Side-chain replacements in a nanobody against a putative endonuclease

The target is a putative endonuclease from Sphingomonadales, or possibly one domain of it.

Target sequence: MEKGGWLYMTSDRYRGGIYTGVSSHLQRRIWQHREGSGSVFVREYGFTRLVYAERYDEIEHAIRREKAVKKWRREWKIRLIEAMNPDWEDMFDRLGGAL

Starting binder, a 125-residue nanobody: DVQLVESGGGLVQPGGSLRLSCAASGRTLSLYNMGWFRQAPGKEREFVVAITWFGRTKDAVSLEGRFTISRDNAKNTVYLQINSLRPEDTAVYYCASSRTAVGFDEGLRDAFDYWGQGTLVTVSS

Predicted complex (target, then binder):
Amino acid sequence: MEKGGWLYMTSDRYRGGIYTGVSSHLQRRIWQHREGSGSVFVREYGFTRLVYAERYDEIEHAIRREKAVKKWRREWKIRLIEAMNPDWEDMFDRLGGAL
Amino acid sequence: DVQLVESGGGLVQPGGSLRLSCAASGRTLSLYNMGWFRQAPGKEREFVVAITWFGRTKDAVSLEGRFTISRDNAKNTVYLQINSLRPEDTAVYYCASSRTAVGFDEGLRDAFDYWGQGTLVTVSS
């Protein structure tokens, strides 16, 4: 069982709305979002597609990253997503292989 | 905490091929972006190729596709395949890792936080 955390972003579609979050158990957290038991914001707007993720060895480092990224302009968040995932593909199924 | 160890370097003939390995200890490489850089004597360290943890690759255009990165998550290892070796490929080759996609598309050295000690590749003339 690995400690640490993830800074992640979810969306509803290609270049759609962006939700930024942090979690120590990313796969479980995204599953919660999809079931509607996660964030009220995600449930209301349907931001269930995982479009970006960064892994940190310590959850505190992921939290600092999330606080910084939440302040970014939308265009900077899009550039970050597209550097890794230009088509905004849903990354959820690939988390099982990475974990 | 992250320790990257390159291996597979040595003396090779021009036109040959070589596969370098980069093994990590202390963490799972499948959760990180990985790259290869090289440094010839008297020159600055230069970008060769990189791969995101999601599987997207980027290589240096000047190397014309002779360098291919891959990884084996089960072995926690990243590889560099070098084909059609030339004397100018003689260098110390470094493995590196990164947590973020910032600078990845540009091959920026500063985007990579952890580095191995390097392995020497010598291409005879």

The site on the target includes a strand from Tyr52 to Tyr56, followed by acidic Asp57, and a largely hydrophobic patch formed by Trp6, Ala83, Met84, Met91 and Leu95. The binder's CDR1 loop reaches Asp57, CDR2 covers much of the patch, and CDR3 meets the strand. Numbering is sequential along each chain and follows no antibody scheme. All structures and binding effects here are computed, not measured.

Each variant is compared with the parent sequence, meaning the best design so far.

The thing to know about R56M/T100S is that it weakens the predicted interaction. In the parent sequence, binder Arg56 rests against target Pro86, and binder Thr100 hydrogen-bonds to and leans on target Glu54. Methionine removes a charge, while serine keeps a hydroxyl but loses a methyl group. The variant has no reliable modelled placement, and either replacement could be responsible.

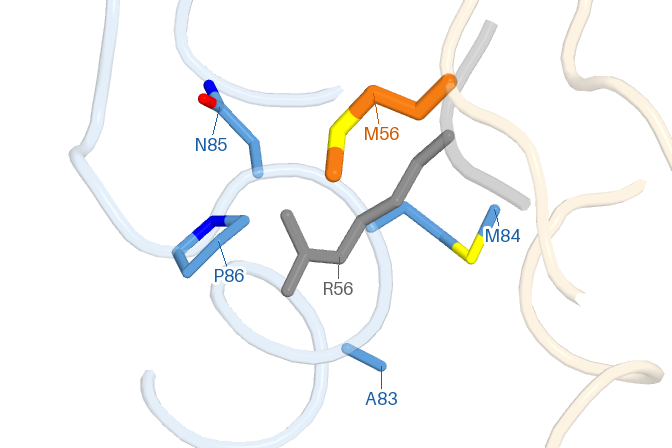
R56M near target Met84 and Pro86, with the old side chain gray, the new one orange and target residues blue. The close-ups each come from a single predicted structure, whose polar contacts are dashed; the description keeps to bonds found in a majority of the models.

With T28D/R99F, the binder may well bind less avidly, according to the prediction. Binder Thr28 has no consistent partner, whereas Arg99 lies against target Tyr56. Phenylalanine could in principle stack on that tyrosine, but no dependable arrangement emerges to support the idea.

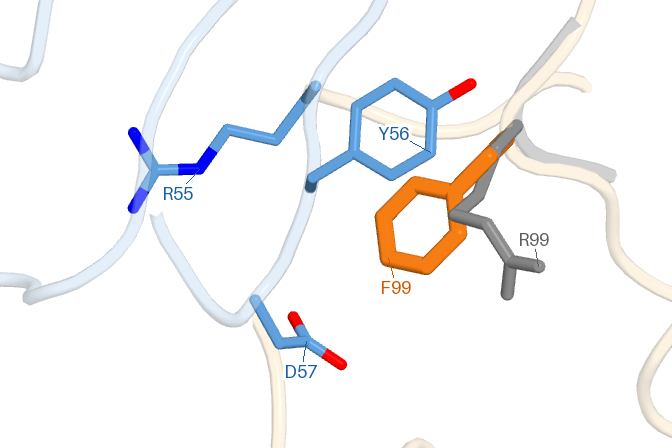
R99F overlaid on the parent pose, near target Arg55, Tyr56 and Asp57.

The variant R56I/V102I is classified as affinity-reducing in the prediction. Binder Arg56, beside target Pro86, becomes branched and nonpolar, and binder Val102, which only grazes target Arg65 and Leu80, grows by a carbon. The new contacts are uncertain, leaving the loss unexplained.

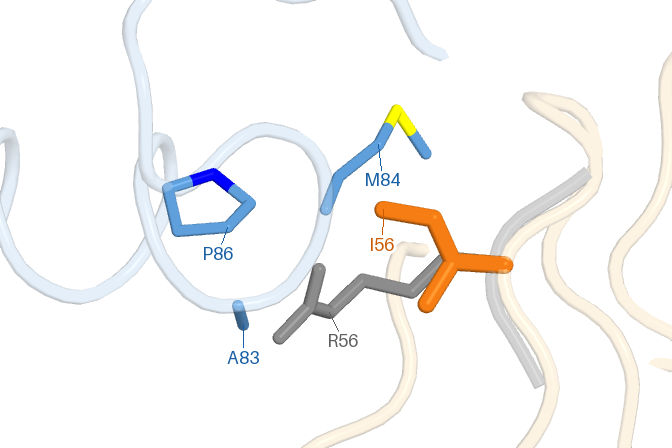
R56I overlaid on the parent pose, near target Ala83, Met84 and Pro86.

R99I/D105S is worth a look, because it impairs predicted binding. Binder Arg99 and Asp105 originally touch target Tyr56 and Ala83, respectively. The variant cannot be placed with confidence, so a poor fit of branched isoleucine beside the strand is only a possibility.

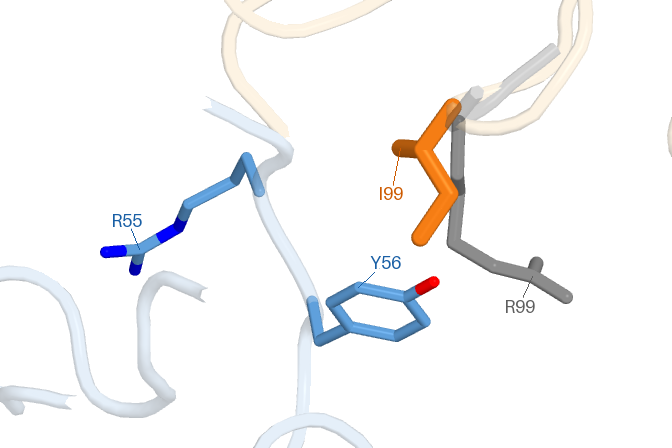
R99I overlaid on the parent pose, beside target Arg55 and Tyr56.

The thing to know about S30L/F54L is that it weakens the modelled interaction. Binder Ser30 hydrogen-bonds to the backbone of target Ala98, and binder Phe54 sits against target Met84, Asn85, Met91 and Arg94. The leucines remove a hydroxyl and an aromatic ring. Their own contacts are unresolved, and neither can be singled out.

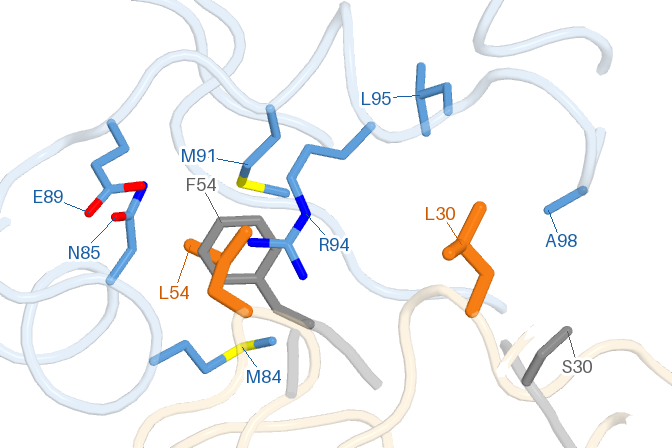
S30L/F54L with target Met84, Met91, Arg94 and Ala98.

With R56T/F104Y, the binder is expected to bind less avidly. Threonine shortens the binder side chain that reaches target Pro86, while tyrosine adds a hydroxyl to a ring that only brushes target Ala83. Without a trustworthy structure, the cause stays open.

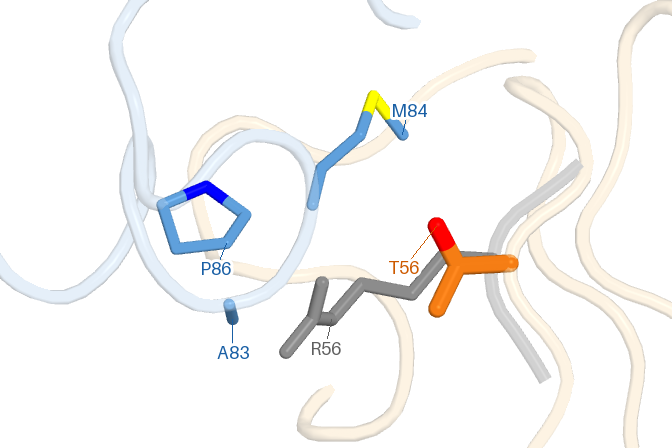
R56T overlaid on the parent pose, near target Ala83, Met84 and Pro86.

For T100L, the computed classification is affinity-reducing. This replacement stands alone, so the effect belongs to binder position 100. Although its placement is uncertain, leucine is bulkier than threonine and has no hydroxyl to offer target Glu54, which suggests that a small polar residue suits this spot.

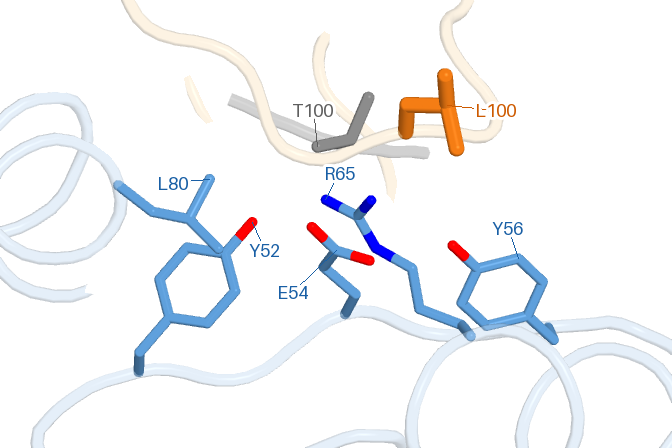
T100L overlaid on the parent pose, near target Tyr52, Glu54 and Arg65.

Y32F/F54M deserves a look, because it impairs modelled binding. Binder Tyr32 lies on target Arg55 and hydrogen-bonds to target Asp57, and phenylalanine lacks the hydroxyl for such a bond. That may explain the loss, but flexible methionine also replaces a ring on the hydrophobic patch, and the complex is too uncertain to separate the two.

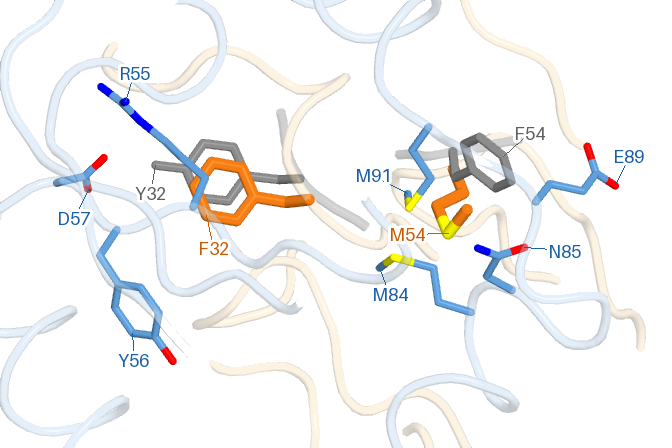
Y32F/F54M overlaid on the parent pose, with target Arg55, Asp57, Met84 and Met91.

The thing to know about S98G/R99S is that it greatly strengthens the predicted interaction. Binder Ser99 keeps arginine's contact with target Tyr56 and adds a hydrogen bond to the backbone of target Arg55. Binder position 98 has no steady partner before or after. A short polar side chain plausibly fits the strand better, and glycine may help the loop adjust, but neither is tested alone. Elsewhere, binder Thr52 takes over from Trp53 in touching target Met84, and binder Ala101 loses contact with target Ala83. This variant becomes the parent sequence.

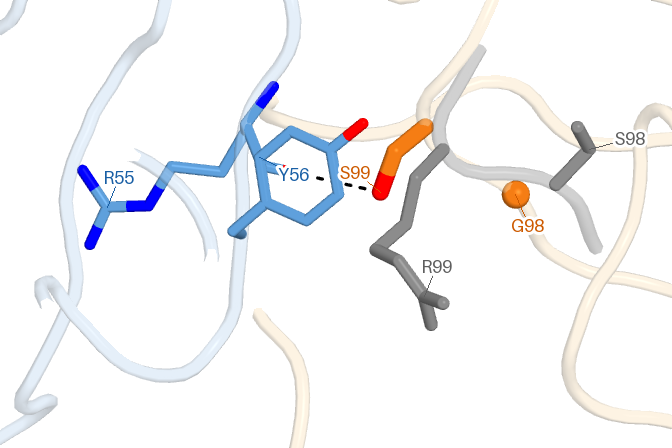
S98G/R99S beside target Arg55 and Tyr56.

With R56S/D105S, the binder is predicted to bind about as before. Binder Ser56 gives up target Pro86 and only skims Arg94, while binder Ser105 still touches target Ala83. The backbone of binder Phe54 also loses a hydrogen bond to target Arg94. Neither charged side chain appears essential in this background, but the parent sequence is kept.

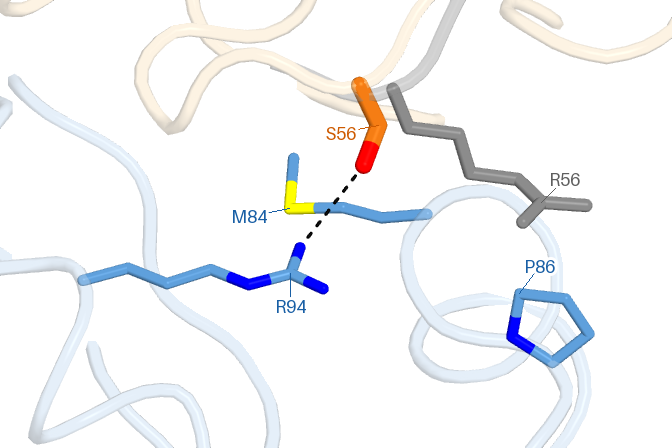
R56S near target Met84, Pro86 and Arg94.

R27K/L31P is classified as strongly affinity-reducing in the prediction. Binder Arg27 forms a salt bridge with target Asp57, and binder Leu31 nestles against target Trp6, Arg55 and Ala98. Lysine preserves the charge with a different geometry, while proline shortens the hydrophobic reach and constrains the backbone. Either could disturb CDR1, though no reliable structure shows how.

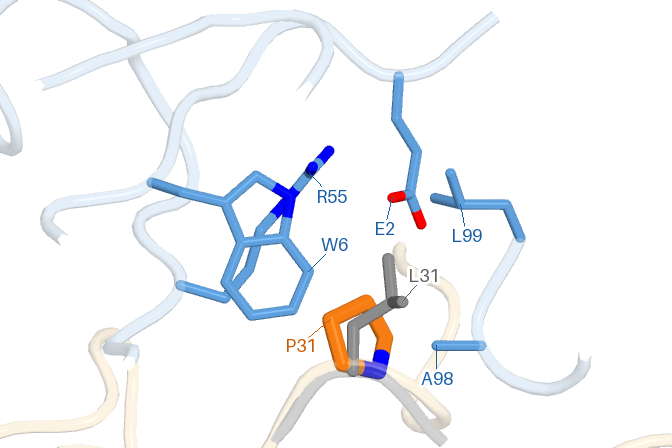
L31P overlaid on the parent pose, near target Trp6, Arg55 and Ala98.

T52W is worth a look, because it improves predicted binding. Binder Trp52 touches target Met84 as threonine did, and neighbouring Trp53 regains its own contact with that methionine. A broad aromatic face suits a polarizable, sulfur-containing side chain, so fuller coverage of Met84 is a likely explanation. The replacement is carried forward.

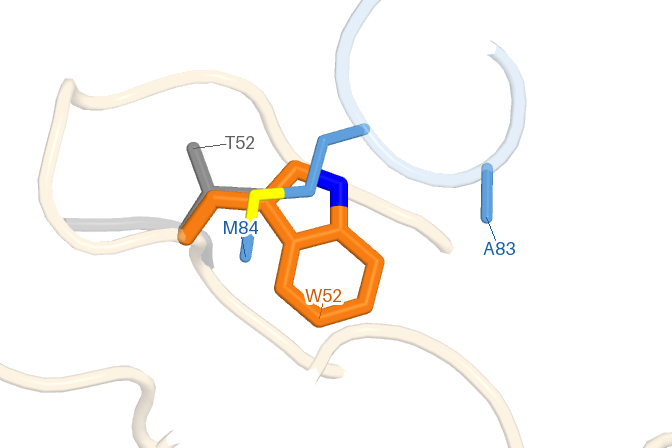
T52W beside target Ala83 and Met84.

The thing to know about F54V/Y114R is that it strengthens the computed interaction. Binder Val54 preserves phenylalanine's contacts with target Met84, Met91 and Arg94, including the hydrogen bond from its own backbone to Arg94. Binder Tyr114 scarcely reaches target Asp57, whereas Arg114 forms a salt bridge with it. Binder Trp52 also gains a hydrogen bond to the backbone of target Ala83. These gains apparently outweigh two costs: binder Asp113 approaches the like-charged target Asp57, and binder Arg56 loses a salt bridge with target Glu89. The credit cannot be divided, and both replacements enter the parent sequence.

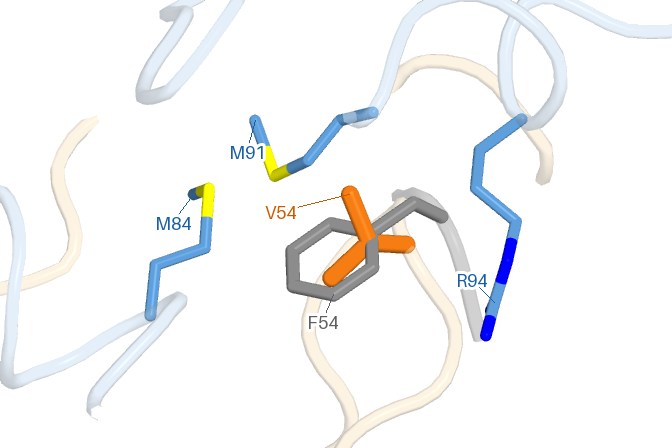
F54V with target Met84, Met91 and Arg94.

With R27L/R56S, the binder is expected to bind far less avidly. Leucine cannot replace binder Arg27's salt bridge to target Asp57, and serine shortens the side chain beside target Pro86. The new contacts are unresolved. Because R56S was tolerated alongside D105S, suspicion falls on R27L, although the parent sequence has since changed.

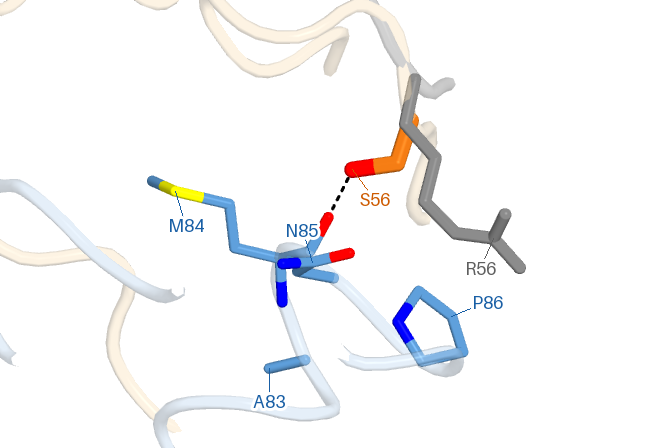
R56S near target Ala83, Met84, Asn85 and Pro86.

For S99D/T100A, the computed classification is strongly affinity-reducing. In the parent sequence, binder Ser99 bonds to the backbone of target Arg55, and binder Thr100 to target Glu54 and Arg65. Both hydroxyls disappear, and aspartate brings negative charge toward a stretch already carrying Glu54 and Asp57. Either effect could explain why no convincing complex emerges.

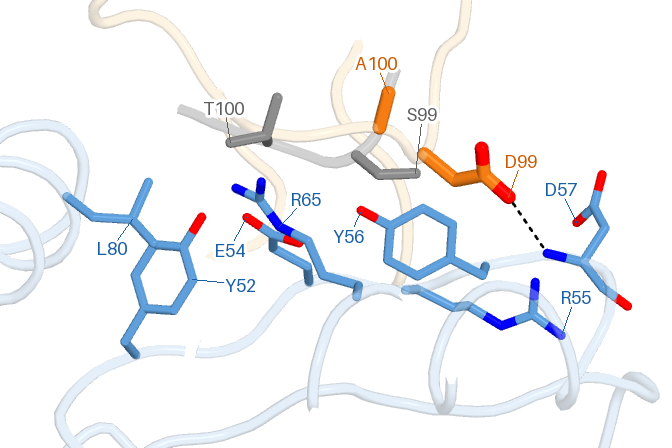
S99D/T100A with target Glu54, Arg55, Tyr56, Asp57 and Arg65.

Y32E/W53V merits a look, because it severely impairs predicted binding. Binder Trp53 spans target Trp6, Ala53, Met84, Met91, Arg94 and Leu95, and hydrogen-bonds to the Ala53 backbone. Valine is probably too small to substitute, while glutamate at binder position 32 may repel target Asp57, tyrosine's former partner. The variant's placement is uncertain, so both explanations are inferences.

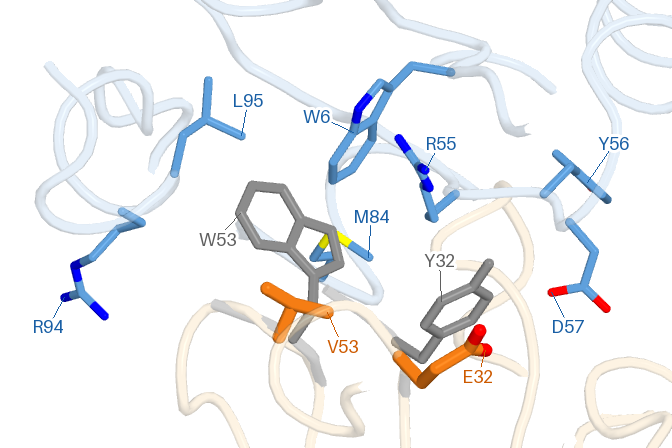
Y32E/W53V overlaid on the parent pose, with target Trp6, Arg55, Asp57, Met84 and Leu95.

The best design overall carries T52W/F54V/S98G/R99S/Y114R. Its interface is modelled with confidence, and its predicted binding is far better than that of the starting nanobody.

Final sequence: DVQLVESGGGLVQPGGSLRLSCAASGRTLSLYNMGWFRQAPGKEREFVVAIWWVGRTKDAVSLEGRFTISRDNAKNTVYLQINSLRPEDTAVYYCASGSTAVGFDEGLRDAFDRWGQGTLVTVSS

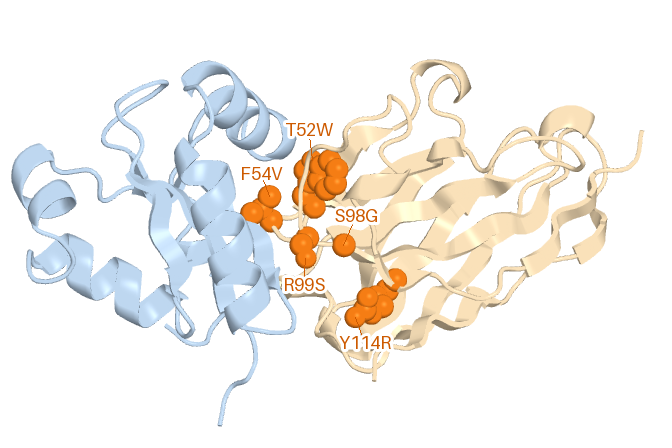
The final complex, with the target pale blue, the binder pale orange and side chains that differ from the start as orange spheres.

Along the target's strand, the predictions favor small hydroxyl-bearing binder residues, Ser99 and Thr100, with Gly98 beside them. Over the hydrophobic patch around target Met84, they favor the large aromatic faces of binder Trp52 and Trp53, while valine suffices at position 54. Around target Asp57, they favor positive charge and hydrogen-bond donors, supplied by binder Arg27, Arg114 and Tyr32.

The predictions argue against leucine at binder position 100. Less directly, because the evidence comes from paired replacements, they also discourage bulky hydrophobic or acidic residues at 99, proline at 31, shrinking Trp53, and replacing Arg27 or Tyr32 even with close chemical relatives.